A tryptophan in a loop of the target, a bacterial PemK/MazF family toxin from a type II toxin-antitoxin system, was the landmark of the site approached by this nanobody. All structures and binding effects described here were predicted from modelled complexes, and none was measured.

Target: MAVKANPQPGDVILVEFPFSDVEGSKQRPAVVVSASSYPDCENEVIVLMITSQIQRAVCETDCQLWDWREAGLTTPSAVRCRPATIRMERVKSILGRLSEPDWQAVRECLRRAFGI

Starting binder: QVKLEESGGGLVQAGRSLRLSCAASEHFSNLARIGWFRQAPGKERESVAVIVISIDLISYADSVKGRFTISRDNAKKTLYLQMNSLKPEDTAVYYCAATTRSNLFKTSWGQGTQVTVSS

The predicted pose of the binder on its target:
């Protein structure tokens, strides 16, 4: 469990993944979409991955981040609405938070992806 | 795609005011986000002010808070940016941007309007 608190919905985090044929871990940004209490049960969070390859985020359920710099990202980025469950131990750091307008856009993408 | 057309740019002295307009081809109820960006020479384009339509949430960049006001006229399908107390560092091309409710992944952009603030 994190030192102080679980990641909050809208937090932009750095997630460590198993490396693919190179030394070291591959780290990628993601936005937390699970509730703050979600990790209490199984020590997991639900995230959407963030990509700097914006041209690949073309699905109707993806969204372009307008305030990527404010969120702690270093390059123009988009959220791909591909929910993934990640163990908390893979959460390496919190980079920032989505701006409220960007968070609302991500929430809309989730509604569409889940049909609710 | 929504078509966006900015107007109202120009040369203005520091401390003065300017109002930008952005005409949209669609009713705002069809949009998810609409807002203003700006790009100064040699810099990356940055968000200035945004309206999230469904909840009427307004957000400003820290650099313009208290000086700029975003507003809209739904009947005229027009977005406004009132820029008060202008500074030389506000000099930029200002763009209107929007996403529709049906297409959240693609931002539509206007052609931009130049704002130049002289000291």
């Amino acid at each position: 469990m994190a030192v102080k608190a679980n990641p909050q919905p809208g937090d932009v985090i750095l997630v460590e993944f198993p490396f693919s044929d190179v030394e070291g871990s591959k780290q990628r940004p993601a936005v937390v979409v699970s509730a703050s209490s979600y990790p209490d049960c199984e020590n997991e969070v639900i995230v959407l991955m963030i990509t700097s390859q914006i041209q690949r985020a073309v699905c109707e359920t993806d969204c372009q981040l307008w305030d990527w710099r404010e969120a702690g990202l270093t390059t123009p980025s988009a959220v791909r609405c591909r929910p993934a469950t990640i163990r908390m131990e893979r959460v390496k750091s919190i980079l920032g938070r989505l701006s409220e307008p960007d968070w609302q856009a991500v929430r809309e993408c989730l509604r569409r992806a889940f049909g609710i | 795609q929504v078509k966006l057309e900015e107007s109202g740019g120009g040369l203005v002295q520091a401390g003065r005011s300017l109002r930008l307009s952005c005409a949209a081809s669609e009713h705002f109820s069809n949009l998810a986000r609409i807002g203003w960006f700006r790009q100064a020479p040699g810099k990356e384009r940055e968000s200035v002010a945004v309206i999230v339509i469904s909840i009427d949430l307004i957000s400003y960049a820290d650099s313009v808070k208290g000086r700029f006001t975003i507003s809209r006229d739904n009947a005229k399908k027009t977005l406004y940016l009132q820029m008060n107390s202008l500074k030389p560092e506000d000099t930029a091309v200002y763009y209107c941007a929007a996403t529709t409710r049906s297409n959240l992944f693609k931002t539509s952009w206007g052609q931009g309007t130049q704002v130049t603030v002289s000291s």

Numbering runs sequentially along each chain, without an antibody scheme. Changes always refer to the binder, while three-letter names denote target residues unless assigned to the binder. The tryptophan, Trp66, initially met the binder's framework and all three CDRs. Each variant was made from the parent sequence, the best design up to that point.

Alanine 98 to serine with leucine 104 to valine, both in CDR3, computed as negative for binding against the parent sequence. Position 98 only grazed Trp66 either way. Leucine had rested on the target's helical Glu108 and Cys109, but the shorter valine reached only Glu108, and the binder's Thr99 came off Trp66. Reduced packing was a plausible cause.

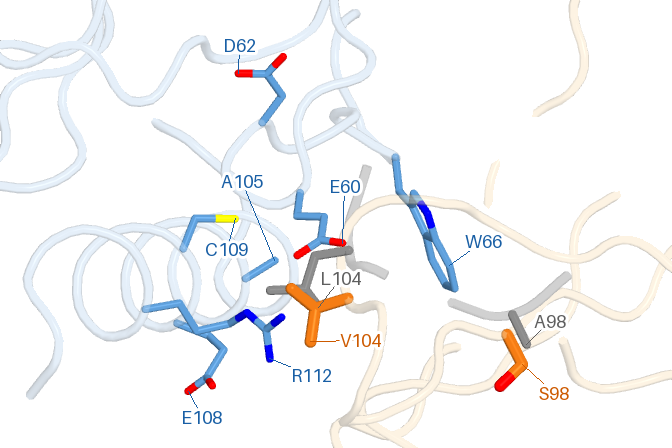
Leucine 104 to valine and alanine 98 to serine near target Trp66, Glu108 and Cys109, with old side chains gray, new ones orange and target residues blue. Here and below, any dashes link polar atoms that lie close in one sampled model; a bond that most other predictions lack is treated as absent in the text.

Isoleucine 55 to tyrosine with serine 59 to glycine, in CDR2, was a heavy loser for predicted binding. Tyrosine kept the packing on Gln104 and added a hydrogen bond to it, while glycine largely gave up serine's contact with target Pro101. Glycine may also have loosened the strand.

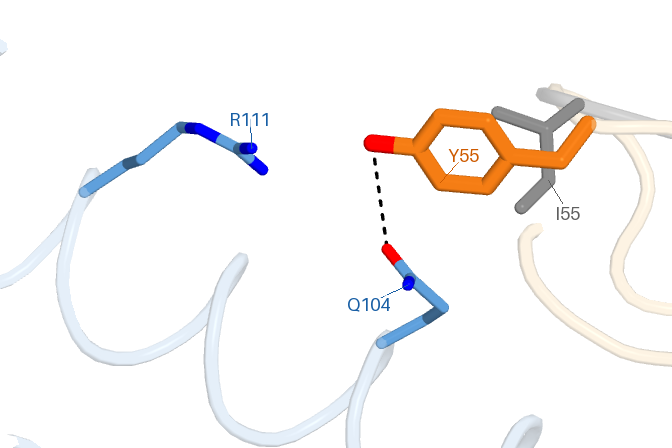
Isoleucine 55 to tyrosine, with target Gln104 and Arg111.

With alanine 97 to asparagine and serine 102 to arginine introduced in CDR3, predicted affinity fell steeply. The variant could not be placed reliably on the target. Alanine had sat against Trp66, where a larger, polar amide probably fitted badly, whereas serine had only brushed Arg112.

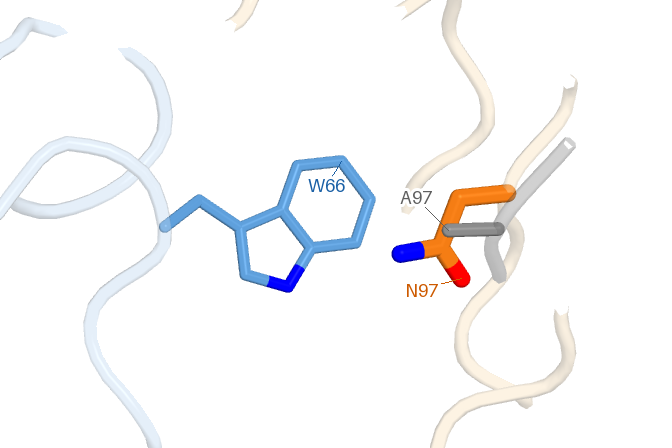
Alanine 97 to asparagine, with target Trp66.

For serine 102 to arginine with phenylalanine 105 to tyrosine, the computed verdict was an improved binder, and this became the parent sequence. Tyrosine kept phenylalanine's packing on Val58, Cys59, Glu60 and Asp62 and its backbone bond to Asp62. Arginine only skimmed Glu60 and Arg112. The new contacts lay elsewhere: the binder's Leu104 packed on Cys63 and paired backbones with Gln64, and its Glu44 formed a salt bridge with Arg69. Arginine's acceptance here pointed to asparagine 97 as the earlier problem.

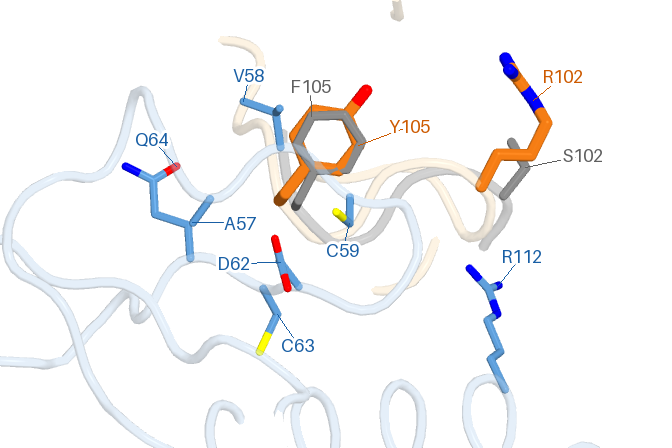
Phenylalanine 105 to tyrosine and serine 102 to arginine, with target Val58, Cys59, Asp62 and Arg112.

Alanine 32 to tyrosine, valine 50 to tryptophan and arginine 101 to proline together were a predicted gain for binding, and all were carried forward. In CDR1, tyrosine reached Ala105, where alanine had made no lasting contact. In CDR2, tryptophan extended valine's packing on Trp66 and target Pro101 to Asp67 and Asp102, and hydrogen-bonded to Asp67, as suits a broad ring with an NH donor. Proline retained the backbone bond to Arg112. The salt bridge to Arg69 passed from the binder's Glu44 to its Glu46, and its Ser47 bonded to the Trp66 backbone.

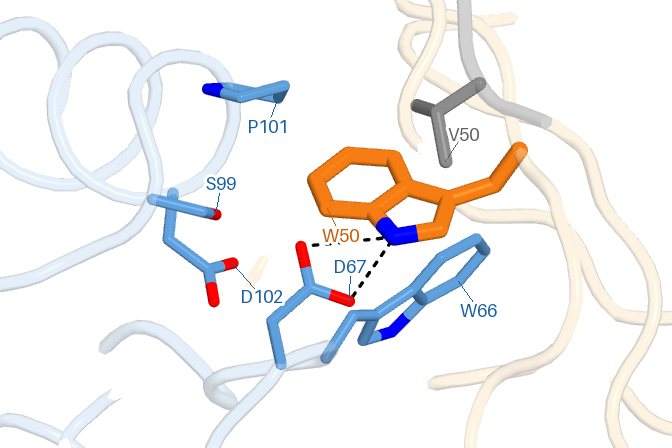
Valine 50 to tryptophan, with target Trp66, Asp67, Pro101 and Asp102.

Once changed by tryptophan 50 to threonine and leucine 57 to isoleucine, the binder was expected to bind much less strongly. Threonine kept only Trp66 of the ring's partners, and isoleucine lost leucine's hold on Glu100 and target Pro101. Hydrogen bonds from the binder's Ser47, Ser59 and Tyr105 also went, suggesting that CDR2 packing supported the wider interface.

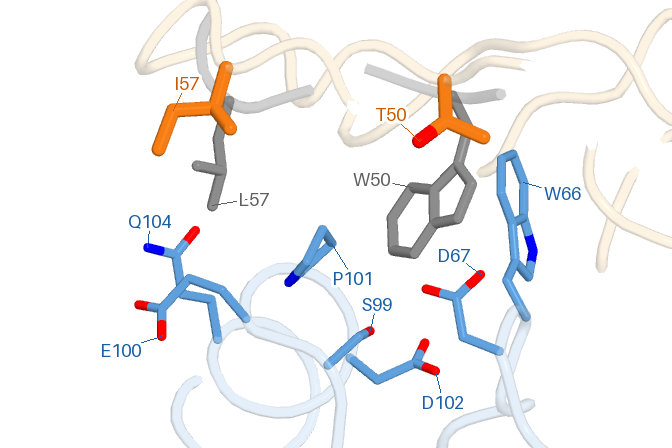
Tryptophan 50 to threonine and leucine 57 to isoleucine, with target Trp66, Asp67, Glu100 and Pro101.

Against the parent sequence, tryptophan 50 to tyrosine, proline 101 to aspartate and tyrosine 105 to methionine computed as negative for binding. Tyrosine 50 preserved most of tryptophan's contacts, including the Asp67 bond, but missed Asp102. Aspartate added a salt bridge to Arg112. Methionine shifted toward Ile54, Ala57 and Ala78, abandoning the Val58 to Glu60 stretch and the backbone bonds to Asp62 and Gln64. With CDR2 contacts also thinning, the new charge pair apparently could not compensate.

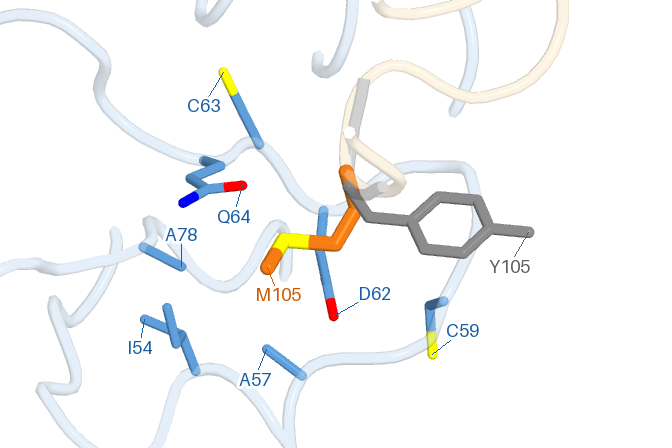
Tyrosine 105 to methionine, with target Ile54, Ala57, Asp62 and Gln64.

Arginine 33 to isoleucine, tryptophan 50 to leucine and valine 52 to alanine made a heavy loser for modelled binding. No dependable complex emerged. In CDR1, arginine had bonded to the Gln64 backbone, lain against Trp66 and paired with Asp102, polar work that isoleucine cannot do. The other changes shrank side chains covering target Pro101.

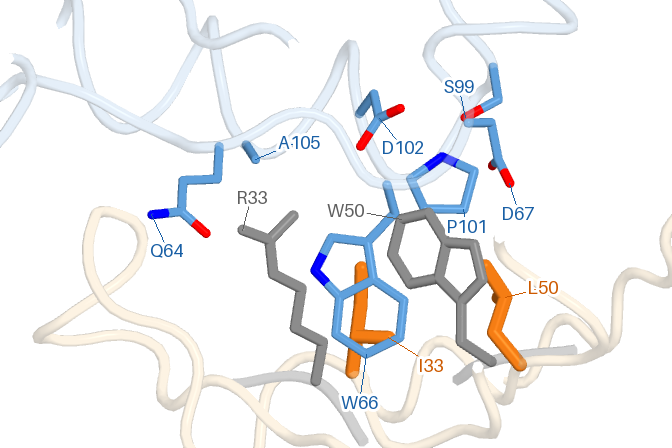
Tryptophan 50 to leucine and arginine 33 to isoleucine, with target Gln64, Trp66, Pro101 and Asp102.

With glycine 35 to threonine and serine 59 to glycine introduced, predicted affinity dropped sharply. The binder's placement became uncertain. Glycine 35 had just touched Trp66, so a branched side chain may have crowded that ring, while position 59 gave up the hydroxyl that in the parent sequence bonded to Asp67.

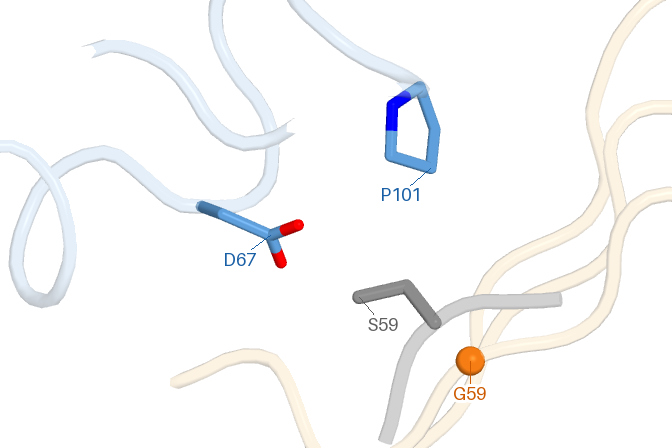
Serine 59 to glycine, laid onto the parent's pose, with target Asp67 and Pro101.

For arginine 33 to lysine, proline 101 to alanine and leucine 104 to glutamate, the computed verdict was a severely impaired binder. Its position on the target was unresolved. Lysine kept the charge but lacked arginine's flat, multiply bonding head, and glutamate put an acid where leucine had packed beside Glu108. Either could have mattered, as could losing proline's rigidity.

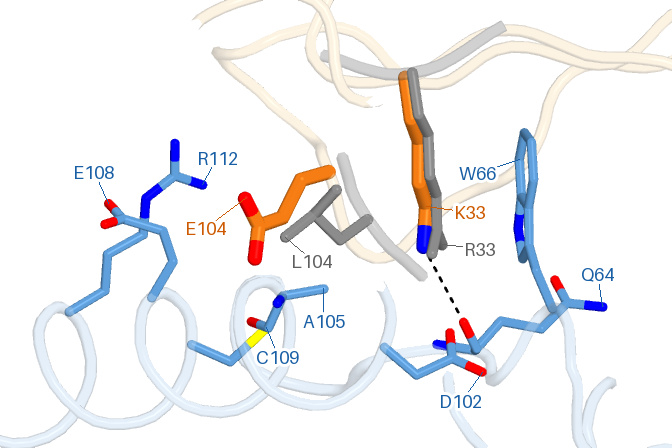
Leucine 104 to glutamate and arginine 33 to lysine, with target Trp66, Asp102, Glu108 and Cys109.

Arginine 33 to leucine with glycine 35 to phenylalanine was a large predicted loss for binding. Modelling settled on no credible arrangement. Leucine could not replace the polar links to Gln64 and Asp102, and phenylalanine probably demanded space that Trp66 occupied.

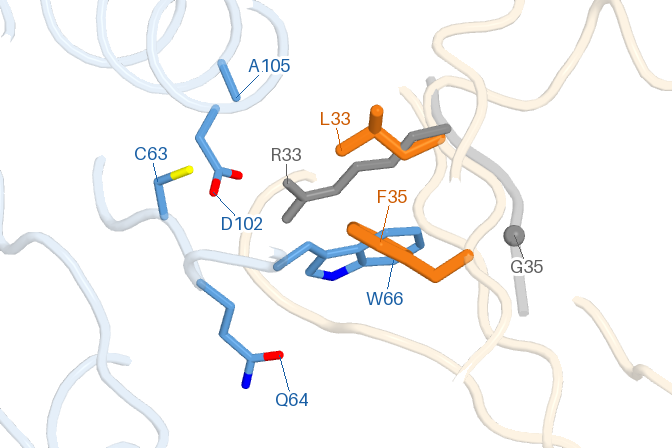
Arginine 33 to leucine and glycine 35 to phenylalanine, laid onto the parent's pose, with target Gln64, Trp66 and Asp102.

After tyrosine 32 to methionine and arginine 102 to glutamine, the binder was expected to bind less strongly. Methionine still lay on Ala105. Arginine had formed a salt bridge with Glu60 in this parent, which neutral glutamine reduced to a glancing touch. Lost charge pairing may have contributed, though the aromatic ring went at the same time.

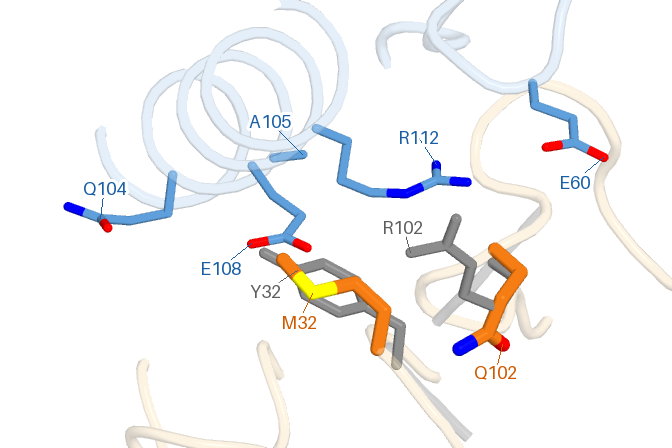
Tyrosine 32 to methionine and arginine 102 to glutamine, with target Glu60, Ala105 and Arg112.

Tyrosine 32 to glutamate, leucine 57 to tyrosine and tyrosine 105 to threonine computed as strongly negative for binding against the parent sequence. Glutamate left Ala105, whereas tyrosine 57 kept leucine's partners. Threonine packed only on Asp62 and Cys63, without the former backbone bonds, and the binder's Thr107 let go of Trp66. A small side chain seemed unable to span the target's loop.

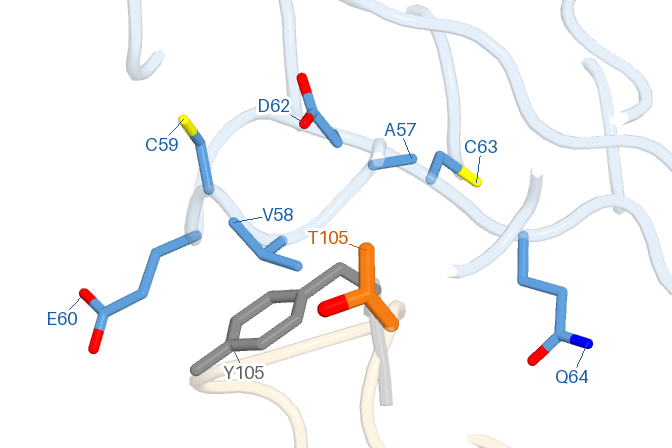
Tyrosine 105 to threonine, with target Val58, Cys59, Glu60, Asp62 and Cys63.

Proline 101 to aspartate with leucine 104 to glycine was a loser for predicted binding. This time aspartate made no lasting contact, and the Arg112 bond disappeared. Glycine surrendered leucine's packing on Cys63, Ala105, Glu108 and Cys109. CDR3 appeared to rearrange, with its Asn103 bonding to the Cys59 and Gln64 backbones while its Tyr105 left Asp62.

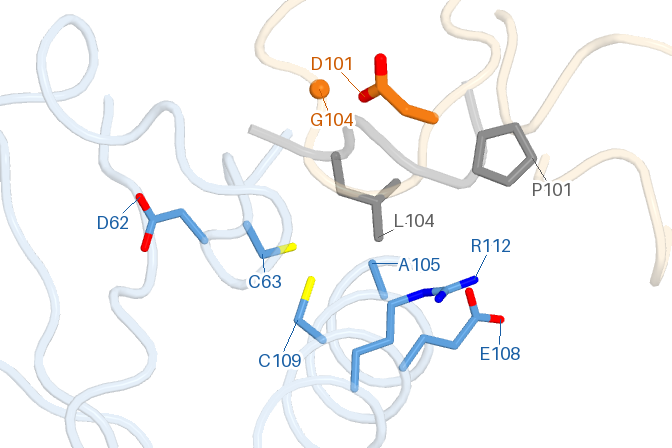
Leucine 104 to glycine and proline 101 to aspartate, with target Cys63, Glu108, Cys109 and Arg112.

With tyrosine 32 to asparagine, arginine 33 to tyrosine and threonine 107 to isoleucine introduced, modelled affinity fell a long way. No trustworthy pose remained. The changes removed the ring on Ala105, the charge facing Asp102 and the CDR3 hydroxyl that had bonded to Gln64 and Trp66, so their effects could not be separated.

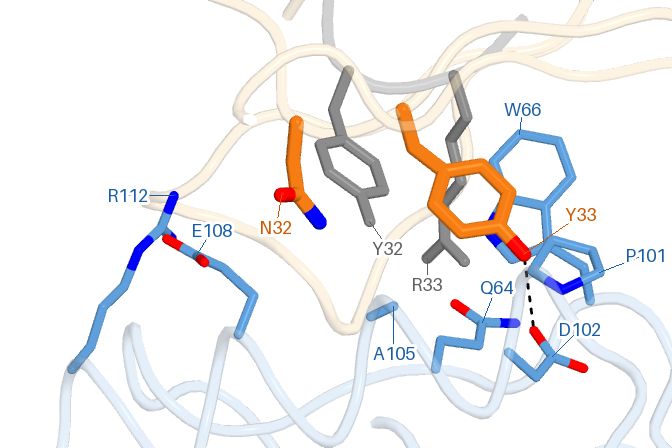
Arginine 33 to tyrosine and tyrosine 32 to asparagine, with target Gln64, Trp66, Asp102 and Ala105.

For tyrosine 32 to arginine with serine 59 to proline, the predicted verdict was a greatly impaired binder. Arginine traded Ala105 for packing and a salt bridge with Glu108. Proline rested on target Pro101 but could not bond to Asp67. The contacts hardly explained so large a drop, although proline may have strained the strand.

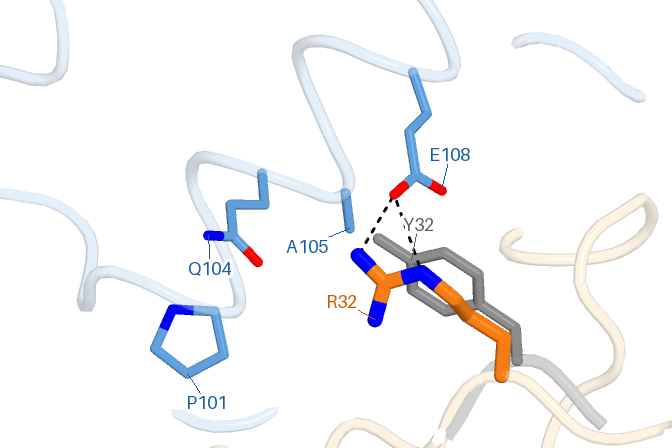
Tyrosine 32 to arginine, with target Ala105 and Glu108.

Isoleucine 55 to asparagine with isoleucine 58 to leucine was a computed gain for binding, and the pair entered the parent sequence. Asparagine turned a faint contact with Gln104 into a hydrogen bond, and leucine came just within reach of target Pro101. A compact amide plausibly suited this spot, though tyrosine had also bonded there in a variant that fared badly.

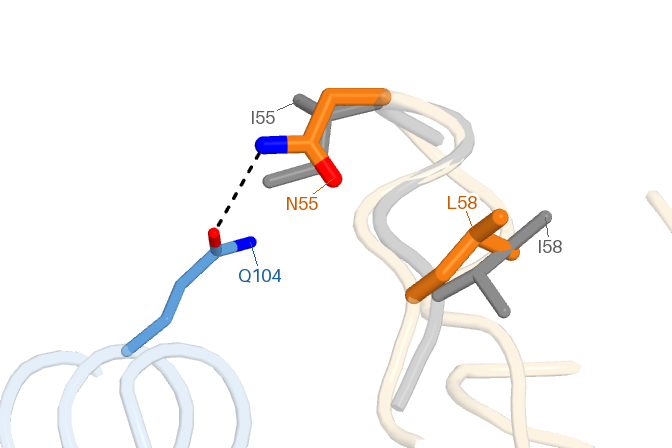
Isoleucine 55 to asparagine and isoleucine 58 to leucine, with target Gln104.

Given arginine 33 to tyrosine, leucine 104 to glutamine and tyrosine 105 to threonine, the binder was expected to bind far less strongly. It could not be docked with any certainty. The side chains replaced had all gathered around Gln64, supplying the Asp102 salt bridge and much of the packing on the neighbouring loop and helix.

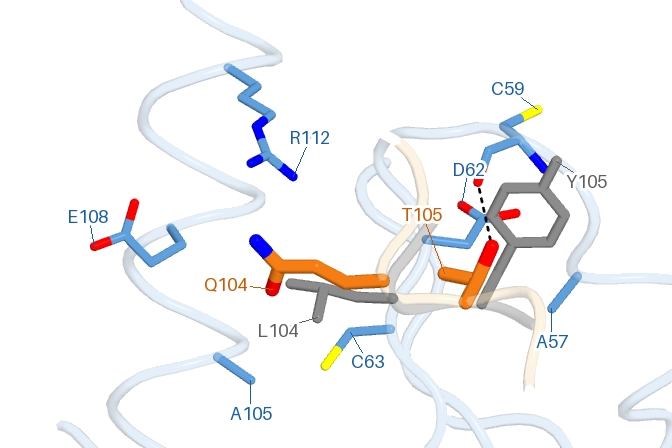
Tyrosine 105 to threonine and leucine 104 to glutamine, with target Cys59, Asp62, Cys63 and Glu108.

Asparagine 55 to aspartate, arginine 102 to proline and asparagine 103 to aspartate computed as negative for binding against the parent sequence. Aspartate 55 kept the Gln104 bond. Where arginine had made only light contact, proline packed on Arg112 and took over the backbone bond from the binder's Pro101. Position 103, previously free, now held an acid near Glu60, a likely repulsion, and the binder's Thr107 lost its packing on Trp66.

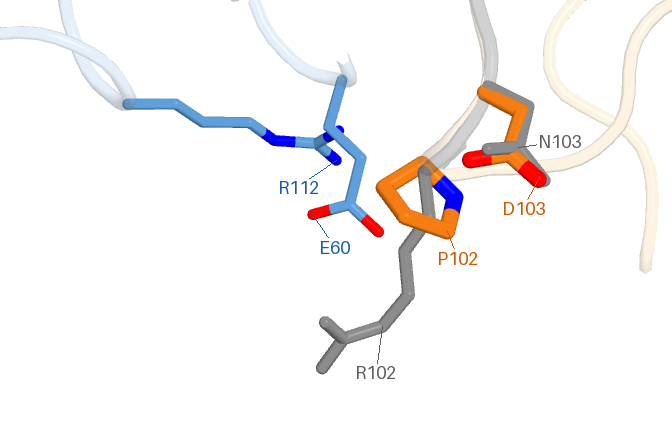
Arginine 102 to proline and asparagine 103 to aspartate, with target Glu60 and Arg112.

The best design overall carried Tyr32, Trp50, Asn55, Leu58, Pro101, Arg102 and Tyr105 as its changes. It was predicted to bind far better than the start, with a confidently modelled interface.

Final binder: QVKLEESGGGLVQAGRSLRLSCAASEHFSNLYRIGWFRQAPGKERESVAWIVISNDLLSYADSVKGRFTISRDNAKKTLYLQMNSLKPEDTAVYYCAATTPRNLYKTSWGQGTQVTVSS

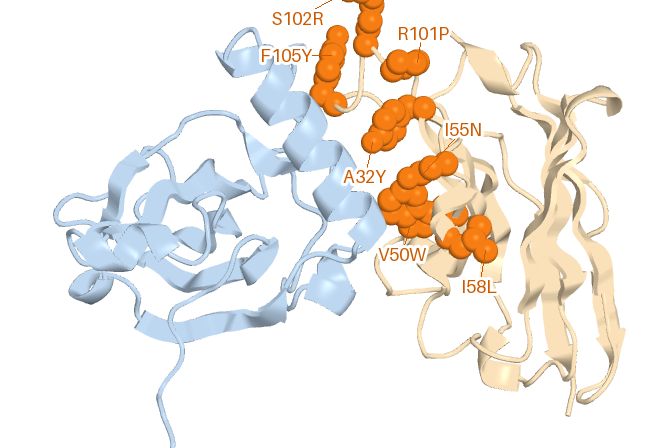
The final complex, with the target pale blue, the binder pale orange and side chains differing from the start as orange spheres.

Because changes always came in groups, the preferences at single positions remained inferences. The predictions favored enclosing Trp66 with the binder's Arg33, Phe37, Trp50, Thr99 and Thr107, with small residues at 35 and 97 leaving it room. Arginine at 33 also served Gln64 and Asp102, and every variant without it lost a reliable pose. Position 50 did best with a broad aromatic donor for Asp67, supported by serines at 47 and 59. In CDR3, the favored pair was leucine at 104 against the target's helix and an aromatic at 105 along the loop from Val58 to Asp62, both also bonding through their backbones. Around the edge, the predictions favored tyrosine at 32, asparagine at 55, leucine at 57, proline at 101 and arginine at 102. They argued against shrinking the packing side chains, crowding Trp66, putting glycine or proline at 59, and adding acids near Glu60 or Glu108.